# Substitutions in an antibody Fv against a LacI family regulatory protein

The target is a LacI family regulatory protein from Rhodobacterales, possibly a single domain of it.

Target sequence: MDEQRTDAETLKYQLKMAGFALSDVAESVGVSRSLVSKVIHRSRSSEPVQEFIAKQIGKSVGELFGTDKPKKENPDE

Starting Fv, numbered sequentially along each chain: VH: QVQLQQSGAELVRPGTSVKVSCKASGYTFTEYAMEWIKQRPGQGLEWIGVIVPAEGLTNYNEKFRVKATLTADKSSSTAYMQLSSLTSDDSAVYFCARNPRFYWGQGTLVTVSA VL: DIVMTQAAPSVPVTPGESVSISCRSSKSLLLSGGLNLLFWFLQRPGQSPQVLIYRASNRASGVPDRFSGSGSGTAFTLRISRVEAEDVGVYYCMQFYERPITFGSGTRLEIK

Predicted starting complex, target first:
Amino acid sequence: MDEQRTDAETLKYQLKMAGFALSDVAESVGVSRSLVSKVIHRSRSSEPVQEFIAKQIGKSVGELFGTDKPKKENPDE
Amino acid sequence: QVQLQQSGAELVRPGTSVKVSCKASGYTFTEYAMEWIKQRPGQGLEWIGVIVPAEGLTNYNEKFRVKATLTADKSSSTAYMQLSSLTSDDSAVYFCARNPRFYWGQGTLVTVSA
Amino acid sequence: DIVMTQAAPSVPVTPGESVSISCRSSKSLLLSGGLNLLFWFLQRPGQSPQVLIYRASNRASGVPDRFSGSGSGTAFTLRISRVEAEDVGVYYCMQFYERPITFGSGTRLEIK
Repeated sequence: MDEQRTDAETLKYQLKMAGFALSDVAESVGVSRSLVSKVIHRSRSSEPVQEFIAKQIGKSVGELFGTDKPKKENPDE
Repeated sequence: QVQLQQSGAELVRPGTSVKVSCKASGYTFTEYAMEWIKQRPGQGLEWIGVIVPAEGLTNYNEKFRVKATLTADKSSSTAYMQLSSLTSDDSAVYFCARNPRFYWGQGTLVTVSA
Repeated sequence: DIVMTQAAPSVPVTPGESVSISCRSSKSLLLSGGLNLLFWFLQRPGQSPQVLIYRASNRASGVPDRFSGSGSGTAFTLRISRVEAEDVGVYYCMQFYERPITFGSGTRLEIK
């Protein structure tokens, strides 16, 4: 395995199997849909978004998002 | 303005099936999941399950996994719930809700009468 | 399953006074960043539910500021100041922390 983290399309599919489109995650956590997409594609990090997603899928944050140290979340980005 | 318009009341006999509809308007139907909730008088609210209309993927409360079947028709922006093998315990008001925190349908009364 | 408990089945109130409605969960609903996945909604007689408070303390659009939510973790409160006749109905708490989604048994607000 080249990487231990779940790729973005697999992650989106797992969310949909748990009953969440990206907009549903955004509304549940209180963030923009754009931020949710960025977290899934690894261009941003957000602990509340990652924890919510991991909870609904039934896996750890590490399993889904890897062990890379995430960059600090910035709501203005 | 988001609206969820549910089909009308149903009076049905035990052992039959019923199909409740929920037509969505005012938003892109395939961008949000649709929840279904049961309300019996004096017995509160129970979550039945959810459908993601874009793929038709579902997730059910274990209590309703045999009882309920959720489907969606993207071309008509309509979600459906079918209840099978009806008993008096299935008599309730059933709601569809887009993210149950914000937008609820008006409810559909299902009465199962011998 | 997370059990949601509303200990009071009803609360009598005199119009113009304030009331608090309690909700407890069998498990913490708290995620990082102070995020509590607890929601309050009102069902008026003969009507569908109306969301009042999302994520424990955020008023939904169009909800008067006399409604407020507080609490964290396992204990939550909905406060209604200056109660009006239109506030009559059943108040429910709901958790969206994990599946299955579960609801409190409801607290009926009654004019005495």

Every structure and binding outcome here comes from prediction, and none has been measured.

## Step 1: Light R55P

Following light R55P, the complex with the target is predicted to be less stable. In CDR-L2, light Arg55 hydrogen bonds to the backbone of target Glu27 and rests against Val29. With proline, the binder cannot be placed on the target with confidence. Proline has no hydrogen bond donor and restricts the backbone, and either could matter. The starting design remains the reference.

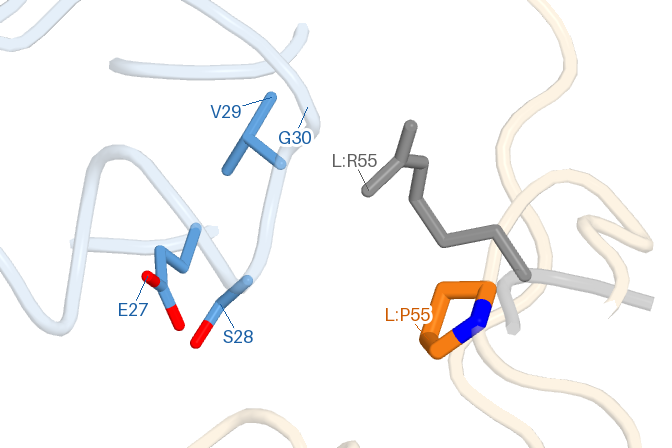
Light R55P near target Glu27, Ser28, Val29 and Gly30, with the old side chain in gray, the new one in orange and the target in blue. Each close-up shows one of several predicted models, with close polar atoms joined by dashes; some don't hold up in repeat predictions, and the text doesn't count them.

## Step 2: Heavy L57K

Introduced into CDR-H2, heavy L57K compromises the predicted affinity. Heavy Leu57 lies along a target helix, against Tyr13, Lys16 and Met17. Lysine keeps Tyr13 and Lys16 but loses Met17, while heavy Glu31 gains a backbone hydrogen bond to target Ser23. The likely problem is giving up hydrophobic contact while bringing a positive charge close to target Lys16. Leucine stays.

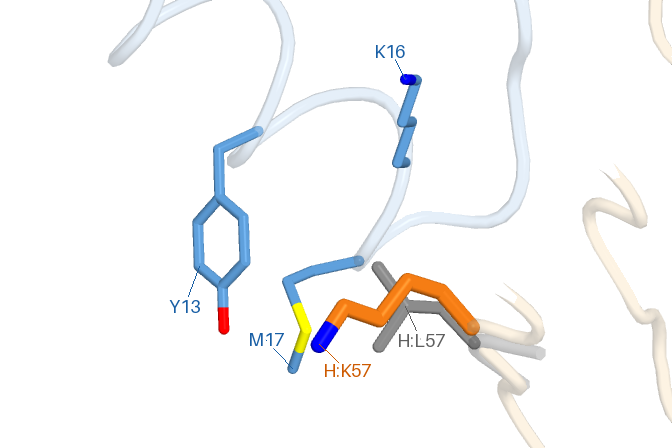
Heavy L57K beside target Tyr13, Lys16 and Met17.

## Step 3: Heavy Y32R and light F96V

If heavy Y32R and light F96V are made together, the binder is expected to bind the target better. In CDR-H1, heavy Tyr32 leans on target Ser23 and Glu27. Arginine keeps the Ser23 contact and forms a salt bridge with Glu27. In CDR-L3, light Phe96 sits against target Phe20 and Ser28, whereas the smaller valine only grazes Phe52.

Pairing a positive charge with an acidic helix face is a plausible source of the gain, but neither substitution is tested alone. The double variant becomes the reference.

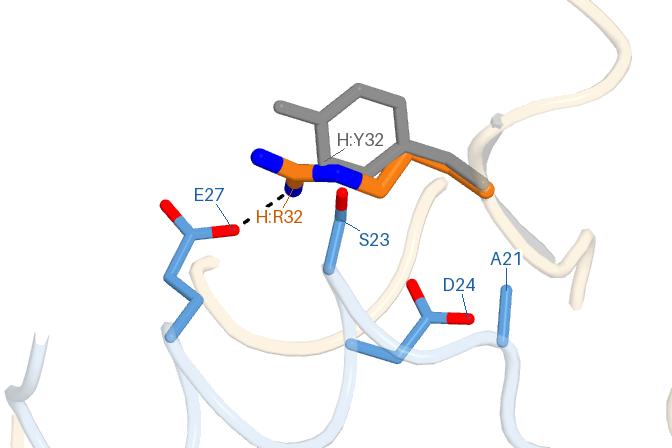
Heavy Y32R with target Ala21, Ser23, Asp24 and Glu27.

## Step 4: Light S32N

With light S32N, the modelled complex is less stable. Light Ser32, in CDR-L1, touches target Glu47 and Pro48 and hydrogen bonds to Glu51 through both backbone and side chain. Asparagine still contacts both glutamates and keeps the backbone bond, but loses the side-chain bond and Pro48. A short hydroxyl seems to fit this helix better than a longer amide, so serine is kept.

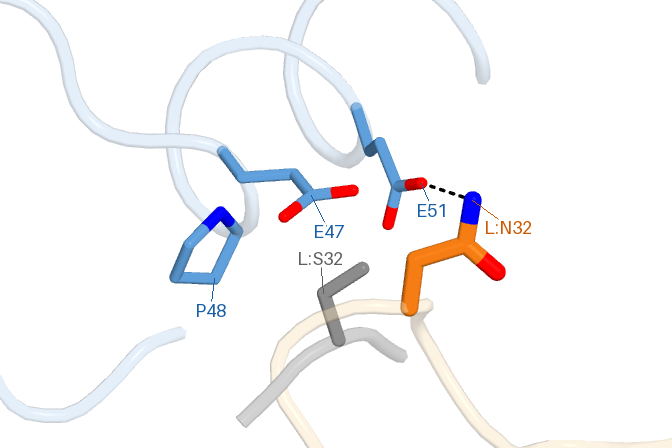
Light S32N next to target Glu47, Pro48 and Glu51.

## Step 5: Heavy E55I

Heavy E55I gives a predicted affinity that is severely compromised. Heavy Glu55, in CDR-H2, lies against target Lys16 and forms a salt bridge with it. Isoleucine still touches the lysine but cannot balance its charge. Farther away, light Glu98 stops packing against target Lys55. The size of the drop suggests that Lys16 needs a charged partner as well as contact. The reference is unchanged.

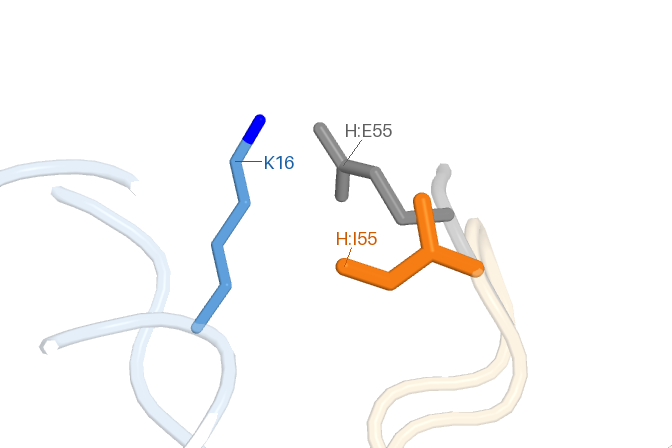
Heavy E55I facing target Lys16.

## Step 6: Light L31T

If light L31T is made, the binder is predicted to bind much worse. Light Leu31 reaches from CDR-L1 to the ring of target Phe52, which light Leu37 also contacts. The threonine variant has no reliable docked arrangement, so its contacts cannot be read. A shorter, more polar side chain probably covers that aromatic ring poorly. Leucine is retained.

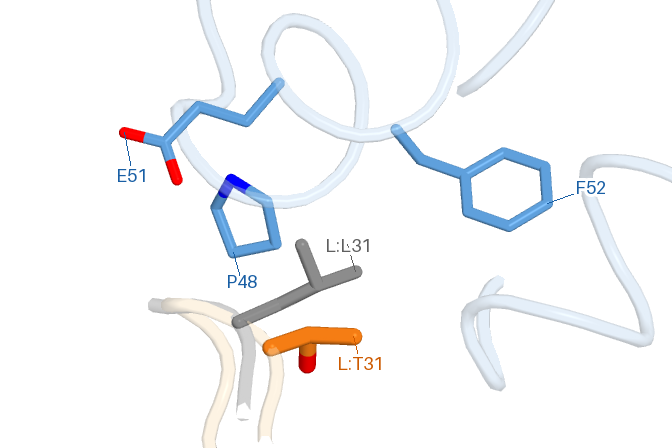
Light L31T near target Pro48, Glu51 and Phe52.

## Step 7: Heavy V52H and light R55Y

Following heavy V52H and light R55Y together, the computed complex is far less stable. Heavy Val52, in CDR-H2, fits against target Lys16 and Gly19, and histidine keeps only Lys16. Light Tyr55 gives up the arginine's contacts with target Val29 and the Glu27 backbone, instead touching and hydrogen bonding to Ser28.

Elsewhere, heavy Arg32 gains a salt bridge to target Asp24 and heavy Ala33 meets Gly19, while heavy Asn59 loses target Ala18 and light Ser32 loses Pro48. Bulkier rings may be shifting the whole fit, though either substitution could be responsible. Neither is carried forward.

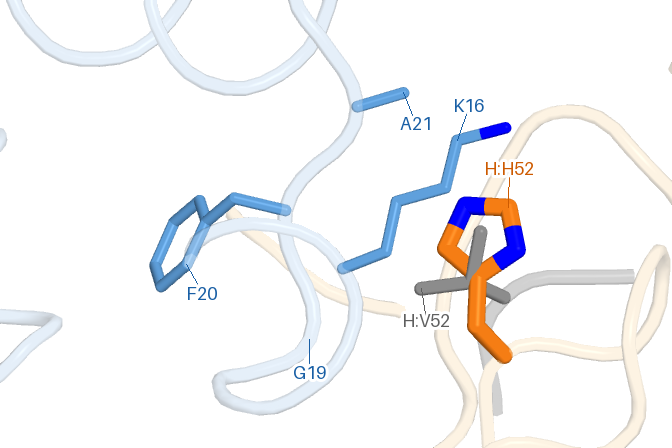
Heavy V52H with target Lys16, Gly19, Phe20 and Ala21.

## Step 8: Light V96W

Introduced into the reference, light V96W leaves the predicted affinity roughly conserved. Valine only brushes target Phe52. Tryptophan fills the space against Phe20, Ser28 and Phe52, and hydrogen bonds to Ser28. These added contacts bring no clear benefit, and the contacts alone do not say why. The position appears to accept both small and large hydrophobic residues. Valine stays.

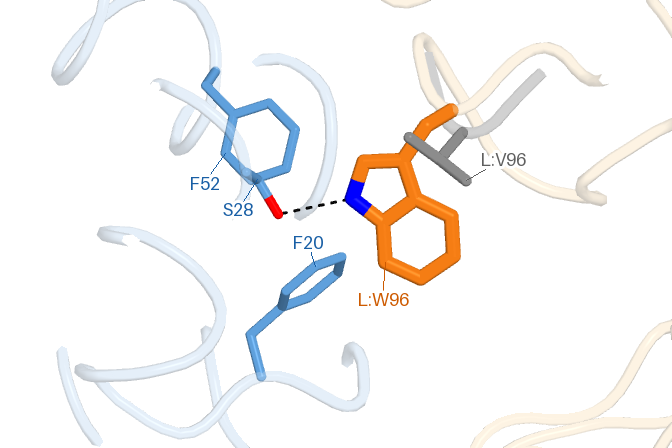
Light V96W among target Phe20, Ser28 and Phe52.

## Step 9: Heavy L57I

With heavy L57I, the binder is expected to bind about equally well. Isoleucine loses the leucine's contact with target Tyr13 but holds Lys16 and Met17. Set beside the lysine in step 2, which keeps Tyr13 and loses Met17, this suggests that an uncharged, aliphatic group near Met17 matters more than reaching Tyr13. The reference keeps leucine.

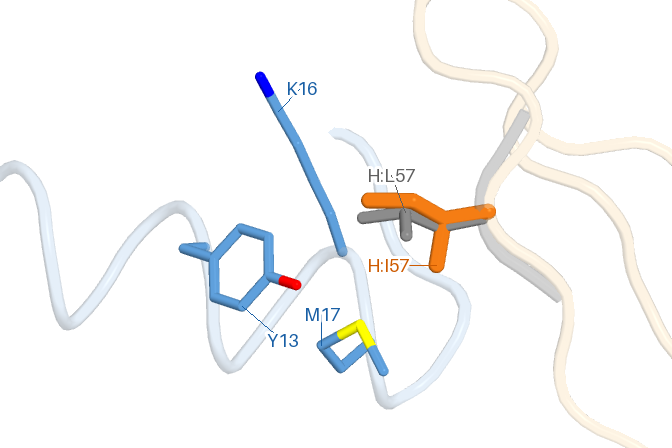
Heavy L57I alongside target Tyr13, Lys16 and Met17.

## Step 10: Heavy L57W and light E98D

After heavy L57W and light E98D, the complex is predicted to be much less stable. Tryptophan touches target Tyr13, Lys16 and Met17 just as leucine does, but nearby heavy Asn59 loses its hydrogen bond to the Met17 backbone. In CDR-L3, light Asp98 preserves the salt bridge to target Lys55 but lacks the glutamate's packing against it.

The large ring may crowd its neighbor, or the shorter acid may sit less well, and the paired test cannot separate the two. Both are dropped.

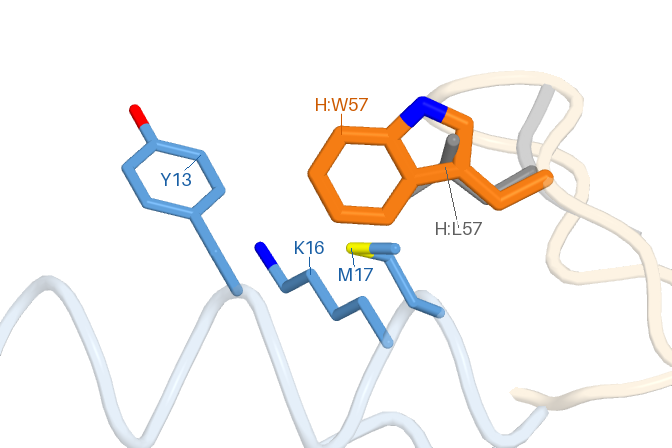
Heavy L57W against target Tyr13, Lys16 and Met17.

## Step 11: Heavy F102L

Heavy F102L, in CDR-H3, gives an improved predicted affinity. The phenylalanine has no consistent contact with the target, and leucine makes only glancing contact with Glu27. Heavy Arg32, however, gains a salt bridge to target Asp24. The benefit may be indirect, with the smaller side chain letting neighboring loops settle against the acidic helix. This variant becomes the reference.

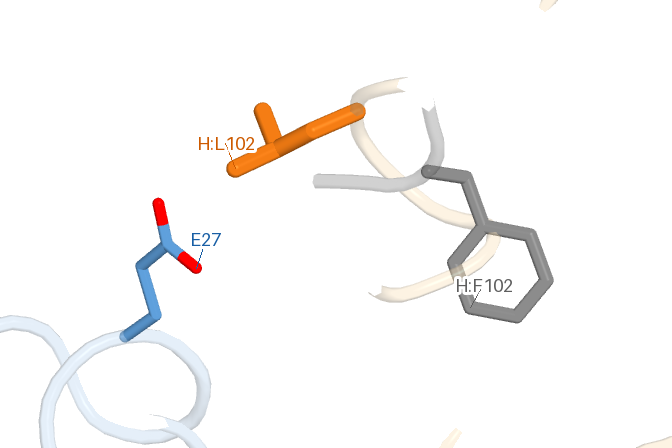
Heavy F102L near target Glu27.

## Step 12: Heavy V52T and light L31V

If heavy V52T and light L31V are combined, the binder is predicted to bind worse. Threonine keeps the valine's contacts with target Lys16 and Gly19, though it replaces a methyl with a hydroxyl. Light Val31 no longer reaches target Phe52 and only skims Pro48 and Glu51. Together with step 6, this fits a need for leucine's length at light position 31, but the heavy substitution may contribute too. The reference stands.

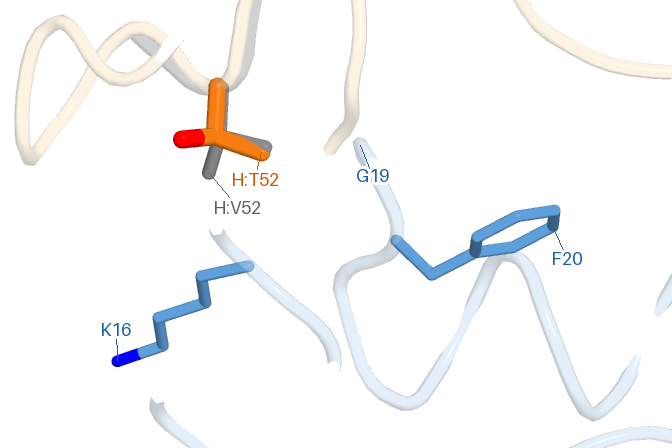
Heavy V52T beside target Lys16, Gly19 and Phe20.

## Step 13: Heavy R101P

Following heavy R101P, the modelled complex is more stable. Heavy Arg101, in CDR-H3, touches target Ser28 and hydrogen bonds to it, while proline makes no lasting target contact. Heavy Asn99, though, gains a hydrogen bond to the backbone of target Gly19 and comes to rest against Asp24. Proline, following heavy Pro100, plausibly holds the loop in a shape that presents Asn99 better. The substitution joins the reference.

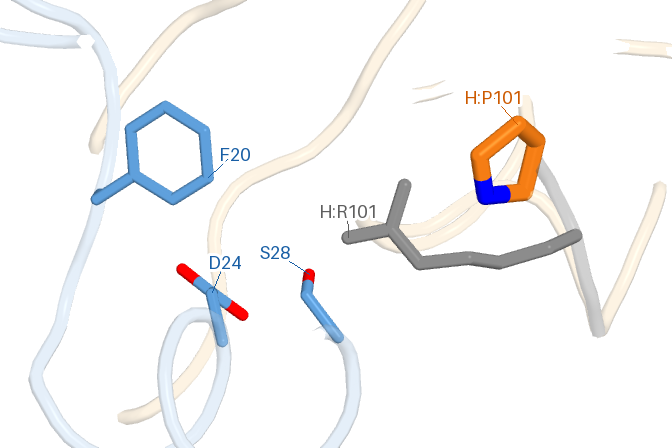
Heavy R101P with target Phe20, Asp24 and Ser28.

## Step 14: Light Y97Q

Introduced into CDR-L3, light Y97Q gives a computed affinity that is essentially conserved. Both tyrosine and glutamine lie against target Lys55 and use their backbone to hydrogen bond with Gln56, which probably explains why the ring is dispensable. Light Leu31 picks up target Glu51 and Lys55, while light Glu98 loses its packing against Lys55. Tyrosine is kept.

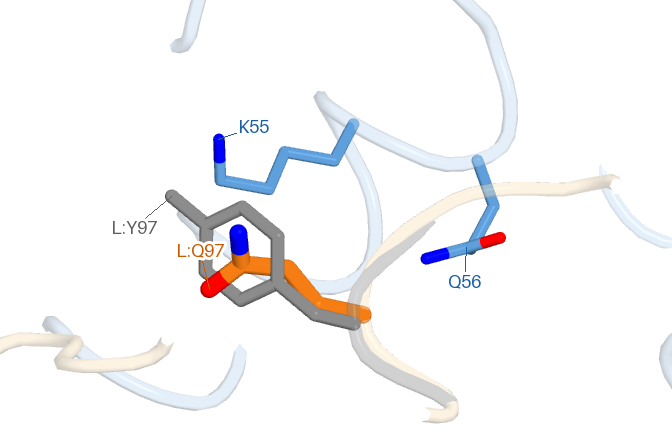
Light Y97Q next to target Lys55 and Gln56.

## Step 15: Light F39S

With light F39S, the binder should bind about equally well, according to the prediction. Light Phe39, in CDR-L1, makes only faint contact with target Ser28, and serine has no regular contact at all. Heavy Pro100 also loses its hold on target Ser28. Those contacts seem to contribute little, but removing the ring offers no advantage, and it stays.

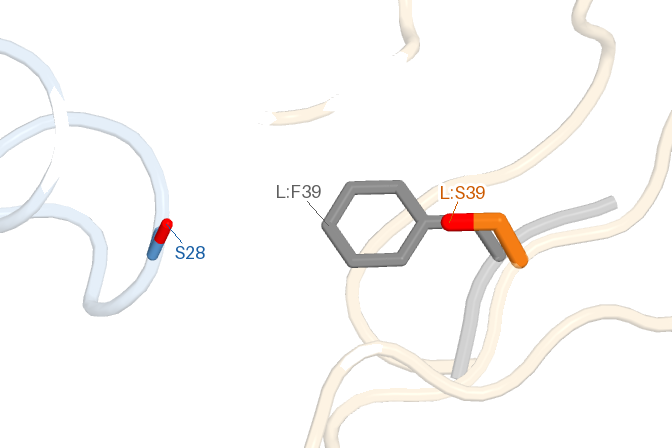
Light F39S near target Ser28.

## Step 16: Light R55H

After light R55H, the predicted complex is about equally stable. In the current reference, light Arg55 hydrogen bonds to the backbone of target Glu27 and lies across Val29 and Gly30. Histidine trades these contacts for a hydrogen bond to the Ser28 backbone. Arginine itself therefore seems unnecessary if the replacement can bond to backbone at this helix end, which the proline in step 1 cannot do. The reference retains arginine.

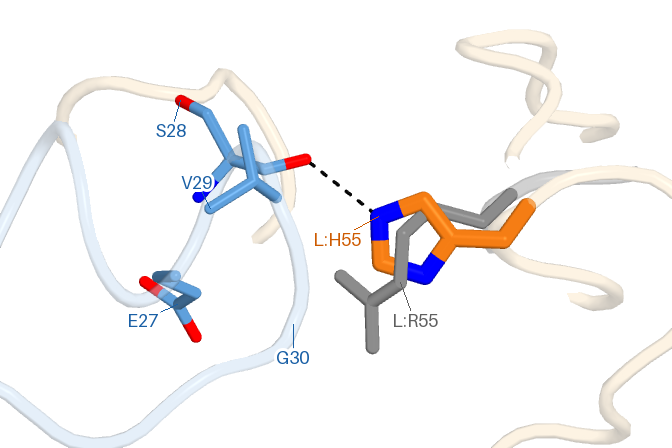
Light R55H with target Glu27, Ser28, Val29 and Gly30.

## Step 17: Light L35F

Light L35F leaves the expected affinity about conserved. In CDR-L1, light Leu35 touches target Pro48. Phenylalanine extends that contact to target Val29 and Val31, and light Leu31 also gains target Val29 and Pro48. The patch evidently has room for a ring, but the contacts do not explain why the extra coverage yields no gain. The substitution is not adopted.

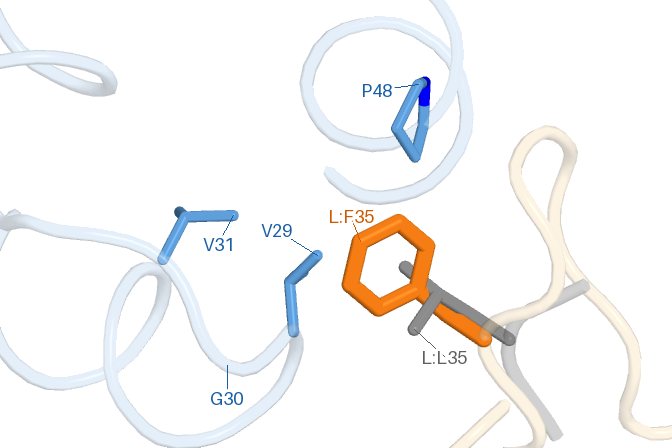
Light L35F among target Val29, Gly30, Val31 and Pro48.

## The resulting design

The best design is the reference from step 13, carrying heavy Y32R, R101P and F102L and light F96V. It is predicted to bind far better than the starting Fv, and its interface is modelled with confidence.

Final sequence: VH: QVQLQQSGAELVRPGTSVKVSCKASGYTFTERAMEWIKQRPGQGLEWIGVIVPAEGLTNYNEKFRVKATLTADKSSSTAYMQLSSLTSDDSAVYFCARNPPLYWGQGTLVTVSA VL: DIVMTQAAPSVPVTPGESVSISCRSSKSLLLSGGLNLLFWFLQRPGQSPQVLIYRASNRASGVPDRFSGSGSGTAFTLRISRVEAEDVGVYYCMQVYERPITFGSGTRLEIK

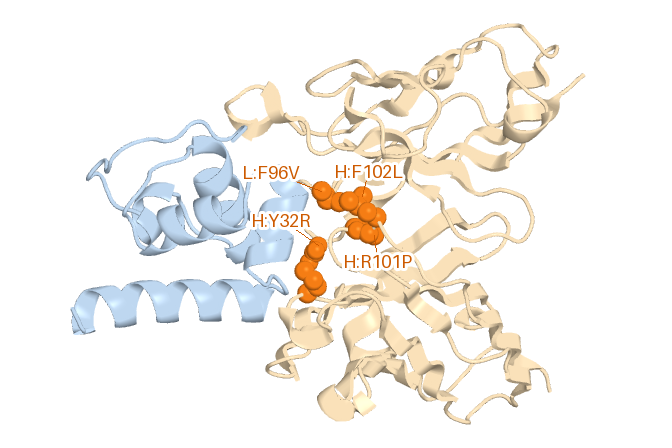
The whole final complex, with the target in pale blue, the binder in pale orange and side chains that differ from the start as orange spheres.

## What this target wants from a binder

The predictions favor matched charges. Heavy Glu55 pairs with target Lys16, and light Glu98 with target Lys55. Heavy Arg32 bridges target Asp24 and Glu27, with heavy Arg98 also meeting Glu27. Of these, only Glu55 is tested alone, and its replacement by isoleucine is very costly.

They also favor medium-sized aliphatic side chains: leucine at light 31 against target Phe52, and leucine or isoleucine at heavy 57 against target Met17. Valine remains the best-supported choice at heavy 52, although its alternatives appear only in pairs. Light 32 suits a small hydroxyl for target Glu51, and light 55 an arginine or histidine that can bond to the target backbone.

In CDR-H3, proline at heavy 101 and leucine at heavy 102 are favored, apparently because they help other residues engage. Light positions 35, 39, 96 and 97 tolerate the changes tried, and extra contact there brings no predicted gain.

The models argue against lysine at heavy 57, proline at light 55, asparagine at light 32 and shortening light 31. Bulky rings at heavy 52 and 57 also deserve caution, though that evidence comes only from double substitutions.